How a two-helix minibinder meets a YdhG-like domain

The target is a YdhG-like domain-containing protein from Hydrogenoanaerobacterium saccharovorans, and the binder is a 75-residue minibinder. Structures and binding effects alike come from computation here; nothing was measured.

Target sequence: MITNPKEELRAYSEIDGEKGESMANNKLVDEYINSKESPQRDWLLLFIDYMRTNYPQIEETISYQMPTYILEKGKNRNYIAFGTPNTHFTLHTMDFDYIQKFHEQYPSSGKGKGCVNVDYSDGDMHKELLHSIDEIIKRHFNRQ

Starting design: MSLEEKVQEIIDKIKEAVELIQEITSIQKEIVKEIAKSPPDKKLVYETERKFDEIEDELITLGMMLEHVKEILEE

Predicted complex (target, then binder):
């Protein structure tokens, strides 16, 4: 029996397979994207397309006016969310240890406990944030 | 009021605060656009804008942490 993070995530998210309300959540995320201008919209499109393509089984919703991807509810609550305040793009998660290591490697990413900030002009950081998404998800589902 | 309901009351207040910060930053966005057209350097105005964005970021983290606390307490 061969499993990988995406296959395990699909089995894990089966609870959400019943209701058409997921279209409403996707519509709200699309409306959020369309309400933004460059550079905010460009960053949102990149990361939301990445989540939809590589992690389609992860629940997509809006929380705190941000596209939010729920990894788990309950005692092991975790998520990934994308914020677009005026001055920087923000990746939020409950993986505080990962965030701390990111800040140590990239001090310009701020000091937030649960988020990293990237100036919209720093497009080189796209790949670092995409890598962070993969690592946060891997770390969450490979824990015991 | 149960402990879970007290935590939810704080979460609701944090959500209200996030909405107020977003209203403030919407106004600040217009101010920054006007300054950028042809003004002298307005460093304090830009730093103020960034500070409110950072406050919003931290309020969101606190709200998410409290949602986690609430789920723990629901046992």
């Amino acid at each position: 029996m061969i499993t990988n993070p995406k296959e395990e995530l699909r089995a894990y998210s089966e609870i959400d397979g019943e209701k058409g309300e997921s279209m409403a959540n996707n519509k709200l995320v699309d409306e959020y994207i369309n309400s933004k201008e460059s550079p905010q919209r460009d960053w949102l499109l990149l990361f939301i397309d990445y989540m939809r393509t590589n992690y389609p089984q992860i629940e997509e919703t809006i929380s705190y006016q941000m596209p939010t991807y729920i990894l788990e509810k309950g005692k092991n609550r975790n998520y990934i969310a994308f914020g677009t305040p005026n001055t920087h793009f923000t990746l939020h998660t409950m993986d505080f240890d990962y965030i701390q290591k990111f800040h140590e490697q990239y001090p310009s990413s701020g000091k937030g406990k649960g988020c990293v900030n990237v100036d919209y002009s720093d497009g080189d950081m796209h790949k670092e944030l995409l890598h962070s998404i993969d690592e946060i998800i891997k770390r969450h589902f490979n824990r015991q | 009021m149960s402990l879970e309901e007290k935590v939810q009351e704080i979460i609701d207040k944090i959500k209200e605060a996030v909405e107020l910060i977003q209203e403030i930053t919407s106004i600040q966005k217009e101010i920054v656009k006007e300054i950028a057209k042809s003004p002298p350097d307005k460093k304090l105005v830009y730093e103020t804008e960034r500070k409110f964005d950072e406050i919003e970021d931290e309020l969101i983290t606190l709200g998410m942490m409290l949602e986690h606390v609430k789920e723990i307490l629901e046992e």

The starting design lays two helices against the target, and the second makes most of the contacts. Near its beginning, binder Glu49, Arg50 and Asp53 meet a target loop at Pro85, Asn86 and Thr87. Glu49 and Asp53 hydrogen-bond there, and the backbone of binder Thr25, on the first helix, also bonds to Asn86. In the middle, Asp57 hydrogen-bonds to target His88, while Ile60, Met64 and Met65 cover a largely nonpolar strand surface that includes Tyr64, Met66, Tyr79, Met94 and Phe96. Towards the end, His68, Glu71 and Glu75 reach a basic loop containing Lys75 and Arg77. Each variant below is compared with the reference, the best design so far.

The first variant carries I14L/T61Q and is predicted to be strongly damaging. In the reference, binder Ile14 on the first helix grazes target Tyr64, and Thr61 on the second lies lightly against His92, Phe96 and Gly114. Neither new side chain is placed with confidence. Glutamine is longer than threonine and still polar, so it may fit poorly beside Phe96, but the pair does not show which mutation matters. The reference is unchanged.

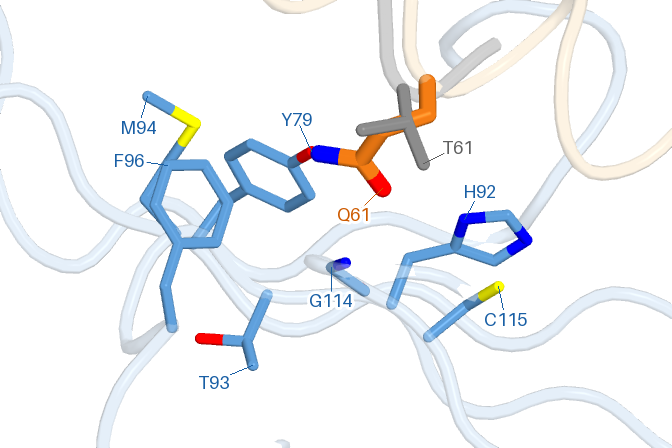
T61Q, with the old side chain in gray, the new one in orange and target residues, including His92, Phe96 and Gly114, in blue. Throughout, dashed lines are the polar contacts of just the one model drawn; the text counts only contacts that most of the models share.

The next variant, K29L/M65F, is predicted to be deleterious. Lys29, on the first helix, only brushes target Asn86, and Leu29 settles on nothing. Met65 lies against Met94, Phe96 and Lys113; Phe65 keeps Phe96 alone. The backbone bond from Thr25 to Asn86 also disappears, as does Glu49's contact with Thr87. A stiff ring may span this patch less well than flexible methionine, though K29L could share the blame. The reference stays.

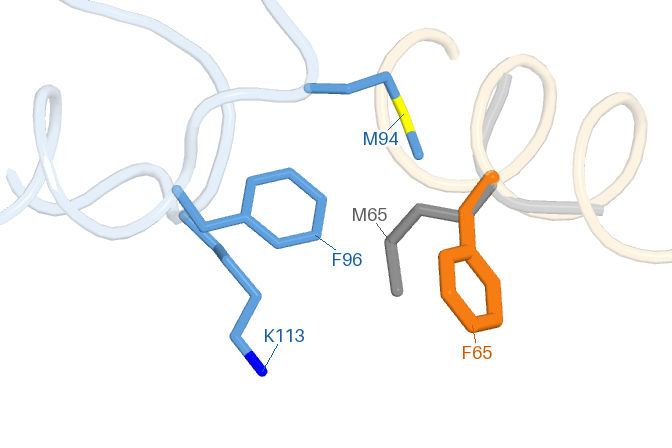
M65F beside target residues Met94, Phe96 and Lys113.

R50Y/E67K is predicted to be neutral. Arg50 rests on target Thr87; Tyr50 keeps that contact, adds His88 and hydrogen-bonds to Asn117. Farther along the second helix, Glu67 sits at the edge of Tyr64 and Arg77, and Lys67 now lies against Arg77. The new contacts bring no predicted gain, perhaps because E67K sets one positive charge beside another. The reference is kept.

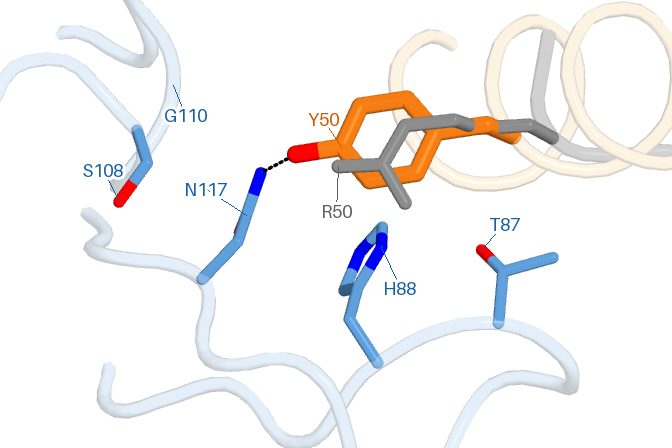
R50Y near target residues Thr87, His88 and Asn117.

T61Q returns with a different partner in T61Q/M65Y, and the variant is predicted to be strongly deleterious. Thr61 again gives up its light touch on target His92, Phe96 and Gly114, and Met65 its firmer hold on Met94, Phe96 and Lys113. Neither replacement has a reliable modelled position. Both put polar groups at a largely nonpolar patch, a plausible source of trouble, but their separate costs cannot be told apart. The reference does not change.

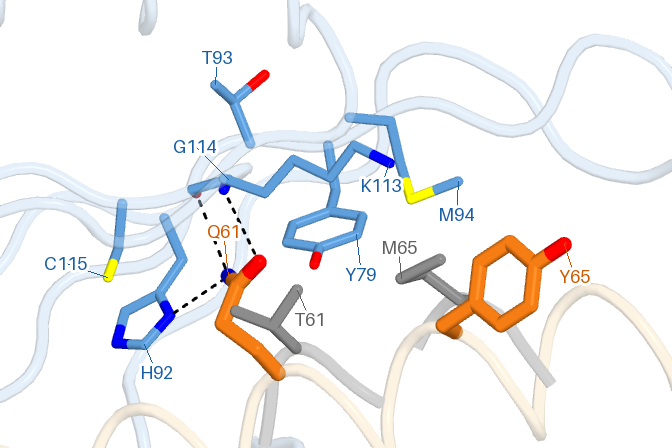
T61Q and M65Y near target residues His92, Met94 and Lys113.

D57S/M64Q is predicted to be beneficial, and it becomes the reference. Ser57 loses Asp57's hydrogen bond to target His88 and only skims Thr90, His92 and Cys115. Gln64 keeps the contacts of Met64 with Tyr64 and Tyr79 and adds a hydrogen bond to Arg77, which Glu67 now also touches. Glutamine's polar end offers Arg77 a partner that methionine cannot, a likely advantage, although the two mutations were not separated. From here on, the reference has Ser57 and Gln64.

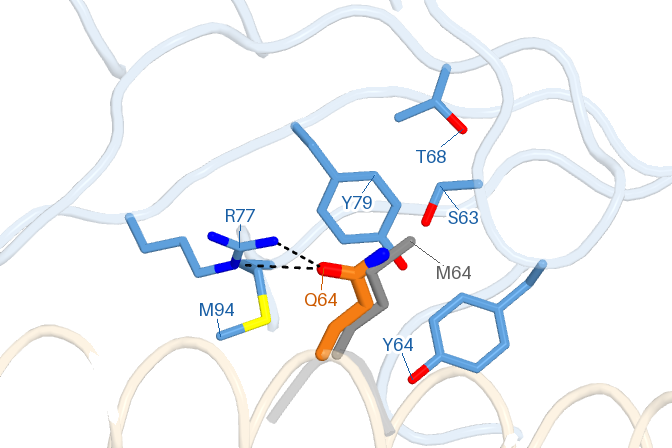
M64Q near target residues Tyr64, Arg77 and Tyr79.

T25Y/Q64Y is tried on this new reference and is predicted to be damaging. Tyr25 still meets target Asn86, now with a hydrogen bond and closer packing. Binder Tyr64 touches Ser63, Tyr64 and Tyr79 of the target and bonds to Thr68, but the bond to Arg77 is gone. Glu49 also loses its hold on Asn86 and Thr87. The added bulk may disturb the neighboring contacts, and either tyrosine could be responsible. The reference stands.

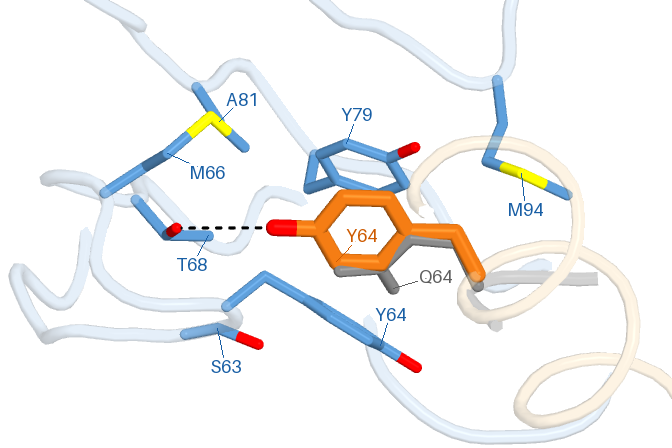
Q64Y near target residues Ser63, Tyr64, Thr68 and Tyr79.

G63F/E67W is predicted to be deleterious. Gly63, in the middle of the second helix, barely meets target Tyr64, whereas Phe63 lies fully against it. Trp67 covers Arg77, as Glu67 did. Elsewhere, Glu58 reaches Gly112 and Ile72 reaches Lys75, while Gln64 loses its contact with Tyr64. More contact does not mean a better prediction here; two large rings may simply be hard to fit side by side. Neither mutation is carried forward.

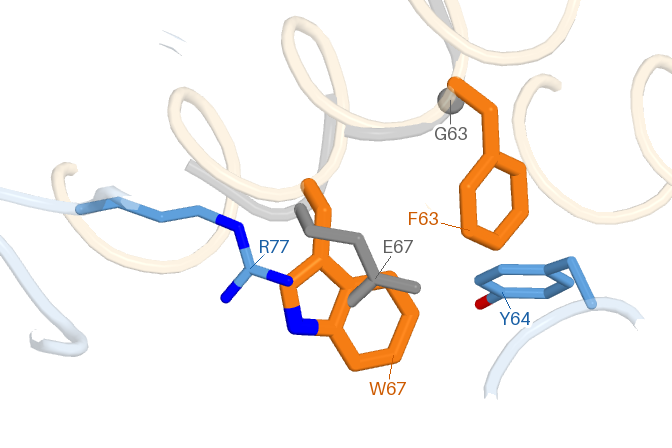
G63F and E67W near target residues Tyr64 and Arg77.

E49M/T61L is predicted to be tolerated, with no clear change. Met49 still touches target Asn86 and Thr87 but cannot keep Glu49's hydrogen bond to Asn86. Leu61 stays on Phe96 and extends to Lys113. The variant also loses the Thr25 backbone bond to Asn86, the bond from Glu58 to the backbone of Lys113, and Met65's contact with Met94. Leucine's nonpolar surface suits Phe96, which may help offset the lost polar contacts. The reference is retained.

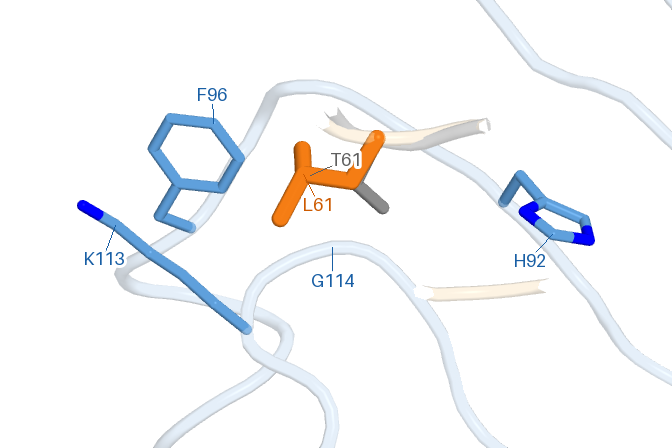
T61L near target residues Phe96, Lys113 and Gly114.

E58D/H68L is also predicted to be neutral. In the reference, the side chain of Glu58 hydrogen-bonds to the backbone of target Lys113; the shorter Asp58 only grazes Gly112. Leu68 gives up His68's bonds to the backbone of Gly74 and Lys75 but still rests on Lys75, Arg77 and Met94. That retained packing may be enough to make up for the lost bonds. Nothing is carried forward.

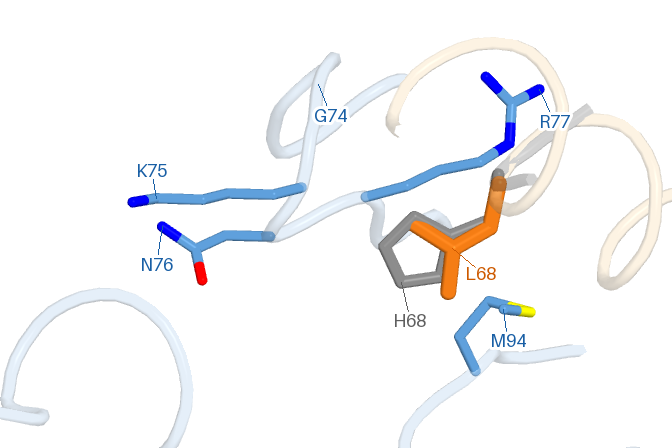
H68L near target residues Gly74, Lys75, Arg77 and Met94.

With D53F/I60F, two phenylalanines enter the second helix, and the result is predicted to be damaging. Asp53 hydrogen-bonds to the backbone of target Asn86 and Thr87 and to the side chain of Thr87. Phe53 makes none of these bonds and is left packing on Pro85 and Asn86. Phe60 keeps Ile60's contacts with Tyr64, Met66 and His92 and adds Tyr79 and Ala81. A phenyl ring cannot replace a carboxylate's hydrogen bonds, so D53F is the likelier culprit, though this is not isolated. The reference remains.

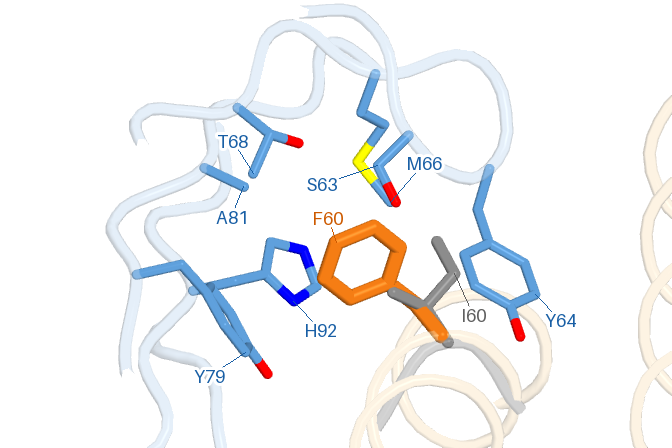
I60F near target residues Tyr64, Met66, Tyr79 and His92.

K33H/Q64Y is predicted to be deleterious. Lys33, late in the first helix, barely reaches target Glu37, and His33 makes no lasting contact. Binder Tyr64 again trades the bond to Arg77 for one to Thr68, while packing on Tyr64, Met66 and Tyr79. Glu67 gains a salt bridge with Arg77, yet the prediction still falls. This is the second unfavorable variant with Q64Y, each time with a different partner, so the larger, less flexible tyrosine is a reasonable suspect. The reference holds.

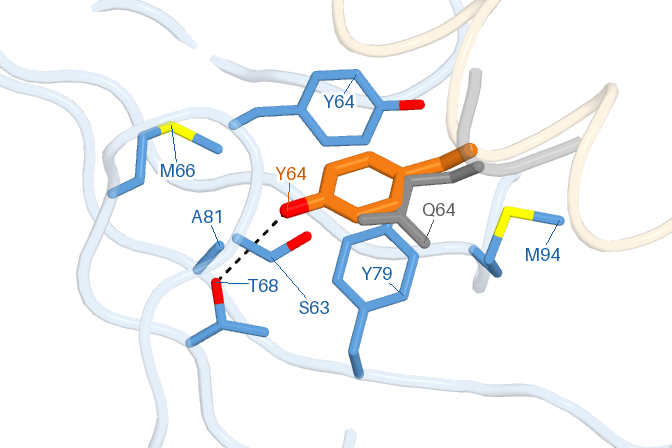
Q64Y near target residues Tyr64, Met66, Thr68 and Tyr79.

D53E/H68N is predicted to be neutral. Glu53 keeps every hydrogen bond that Asp53 makes to target Asn86 and Thr87 and packs on both as well as on Pro85. Asn68 still bonds to the backbone of Gly74 but loses its contacts with Lys75. Glutamate has the same charge and the same kind of hydrogen-bonding group as aspartate, which fits the small effect. The reference is unchanged.

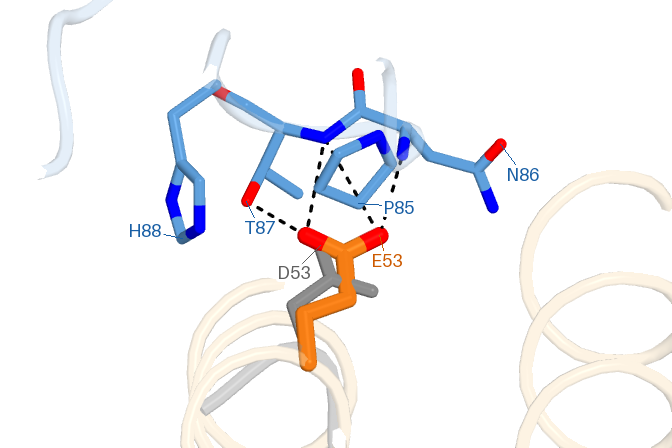
D53E near target residues Pro85, Asn86 and Thr87.

P39G/E71D is predicted to be strongly advantageous and becomes the reference. Residue 39 lies in the loop between the helices and has no lasting contact with the target, either as proline or as glycine. Near the end of the second helix, Asp71 keeps Glu71's salt bridge with target Arg77 and its bond to the backbone of Gly74, but packs on fewer residues. Preserving the negative charge beside Arg77 makes sense, yet the contacts do not explain so large a gain, nor show which mutation brings it. Both are carried forward.

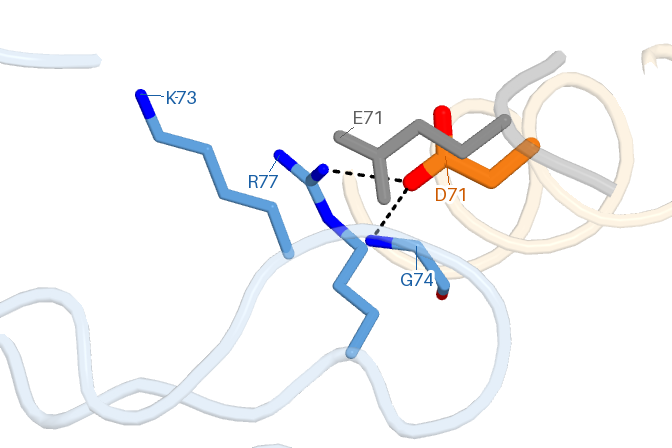
E71D near target residues Lys73, Gly74 and Arg77.

E56I/E75S is predicted to be tolerated. Glu56 hardly meets target Pro85, and Ile56 does not meet the target steadily. Glu75, the last residue of the binder, packs on Lys75 and forms a salt bridge with it; Ser75 does neither. A salt bridge at the loose end of a chain may contribute little, which would fit this result. The reference stays as it was.

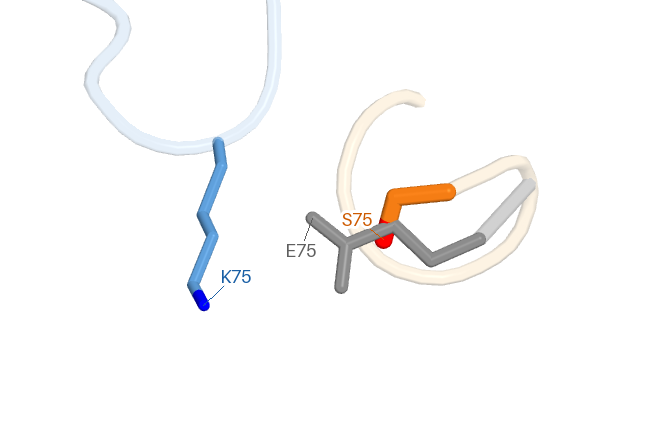
E75S near target residue Lys75.

R50K/S57D is predicted to be neutral. Lys50 keeps the positive charge and the contact with target Thr87. Asp57, the residue of the starting design, recovers the hydrogen bond to His88 and packs on Thr90, His92 and Cys115. The restored bond brings no visible benefit, possibly because position 57 matters little, although R50K could mask an effect. The reference keeps Arg50 and Ser57.

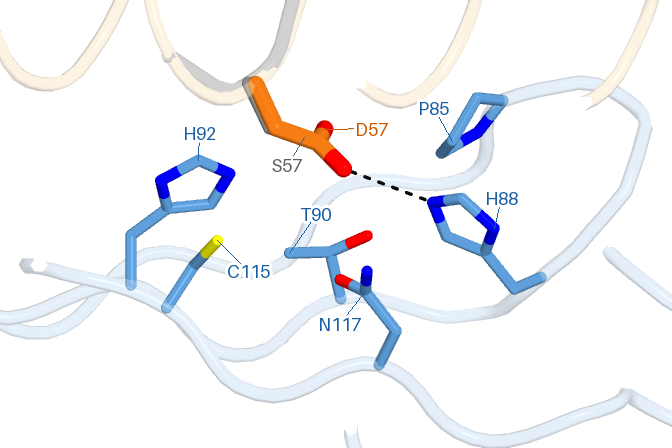
S57D near target residues His88, Thr90, His92 and Cys115.

The last variant, I14K/K29H, is predicted to be strongly damaging. Lys14 loses even the slight touch that Ile14 has on target Tyr64, while His29 still packs on Asn86 as Lys29 does. Val18 and Tyr46 gain contacts with Tyr64 and Thr87. These contacts do not explain so large a loss, and the two mutations cannot be separated. The reference is therefore the best design overall, differing from the start by P39G, D57S, M64Q and E71D.

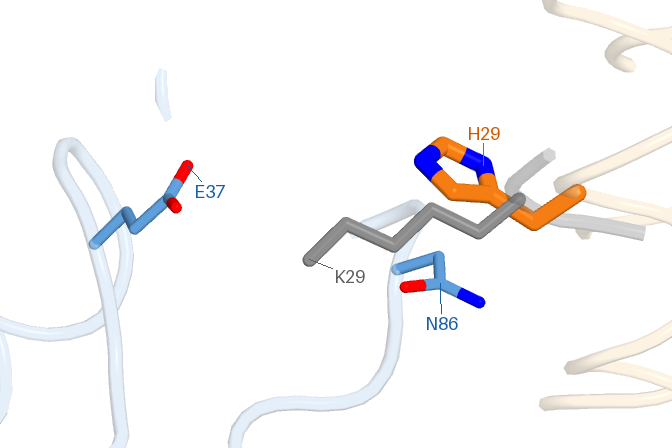
K29H near target residues Glu37 and Asn86.

Best design: MSLEEKVQEIIDKIKEAVELIQEITSIQKEIVKEIAKSGPDKKLVYETERKFDEIESELITLGQMLEHVKDILEE

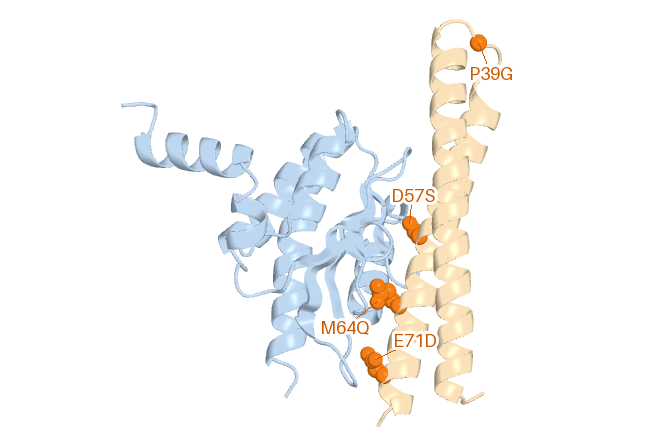
The whole complex, with the target in pale blue, the binder in pale orange and the side chains that differ from the start as orange spheres.

Taken together, the predictions favor a binder whose second helix carries three kinds of contact. At its start, position 53 calls for an acidic side chain that can hydrogen-bond to target Asn86 and Thr87: glutamate is tolerated in place of aspartate, while phenylalanine appears only in a damaging pair. Positions 49 and 50 are more forgiving, since methionine at 49 and tyrosine or lysine at 50 come with no clear change.

In the middle, Ile60, Thr61 and Met65 face the nonpolar surface around Tyr64, Met66 and Phe96. Position 61 favors a compact side chain, threonine or leucine, and glutamine is best avoided, as both variants carrying it do very badly. Position 65 seems to prefer flexible methionine to an aromatic ring. At position 64, glutamine, which can reach Arg77 while resting on Tyr64 and Tyr79, looks better than tyrosine and probably better than methionine.

At the far end, an acidic residue at 71 suits Arg77, and aspartate belongs to the most favorable change, though P39G may deserve part or all of the credit. Position 68 accepts histidine, leucine or asparagine, and the salt bridge at 75 seems dispensable. Ile14 is best left alone: both variants that alter it are strongly damaging, for reasons the contacts do not reveal. Extra bulk at 63 and 67 is also best avoided, since new contacts alone do not bring a better prediction.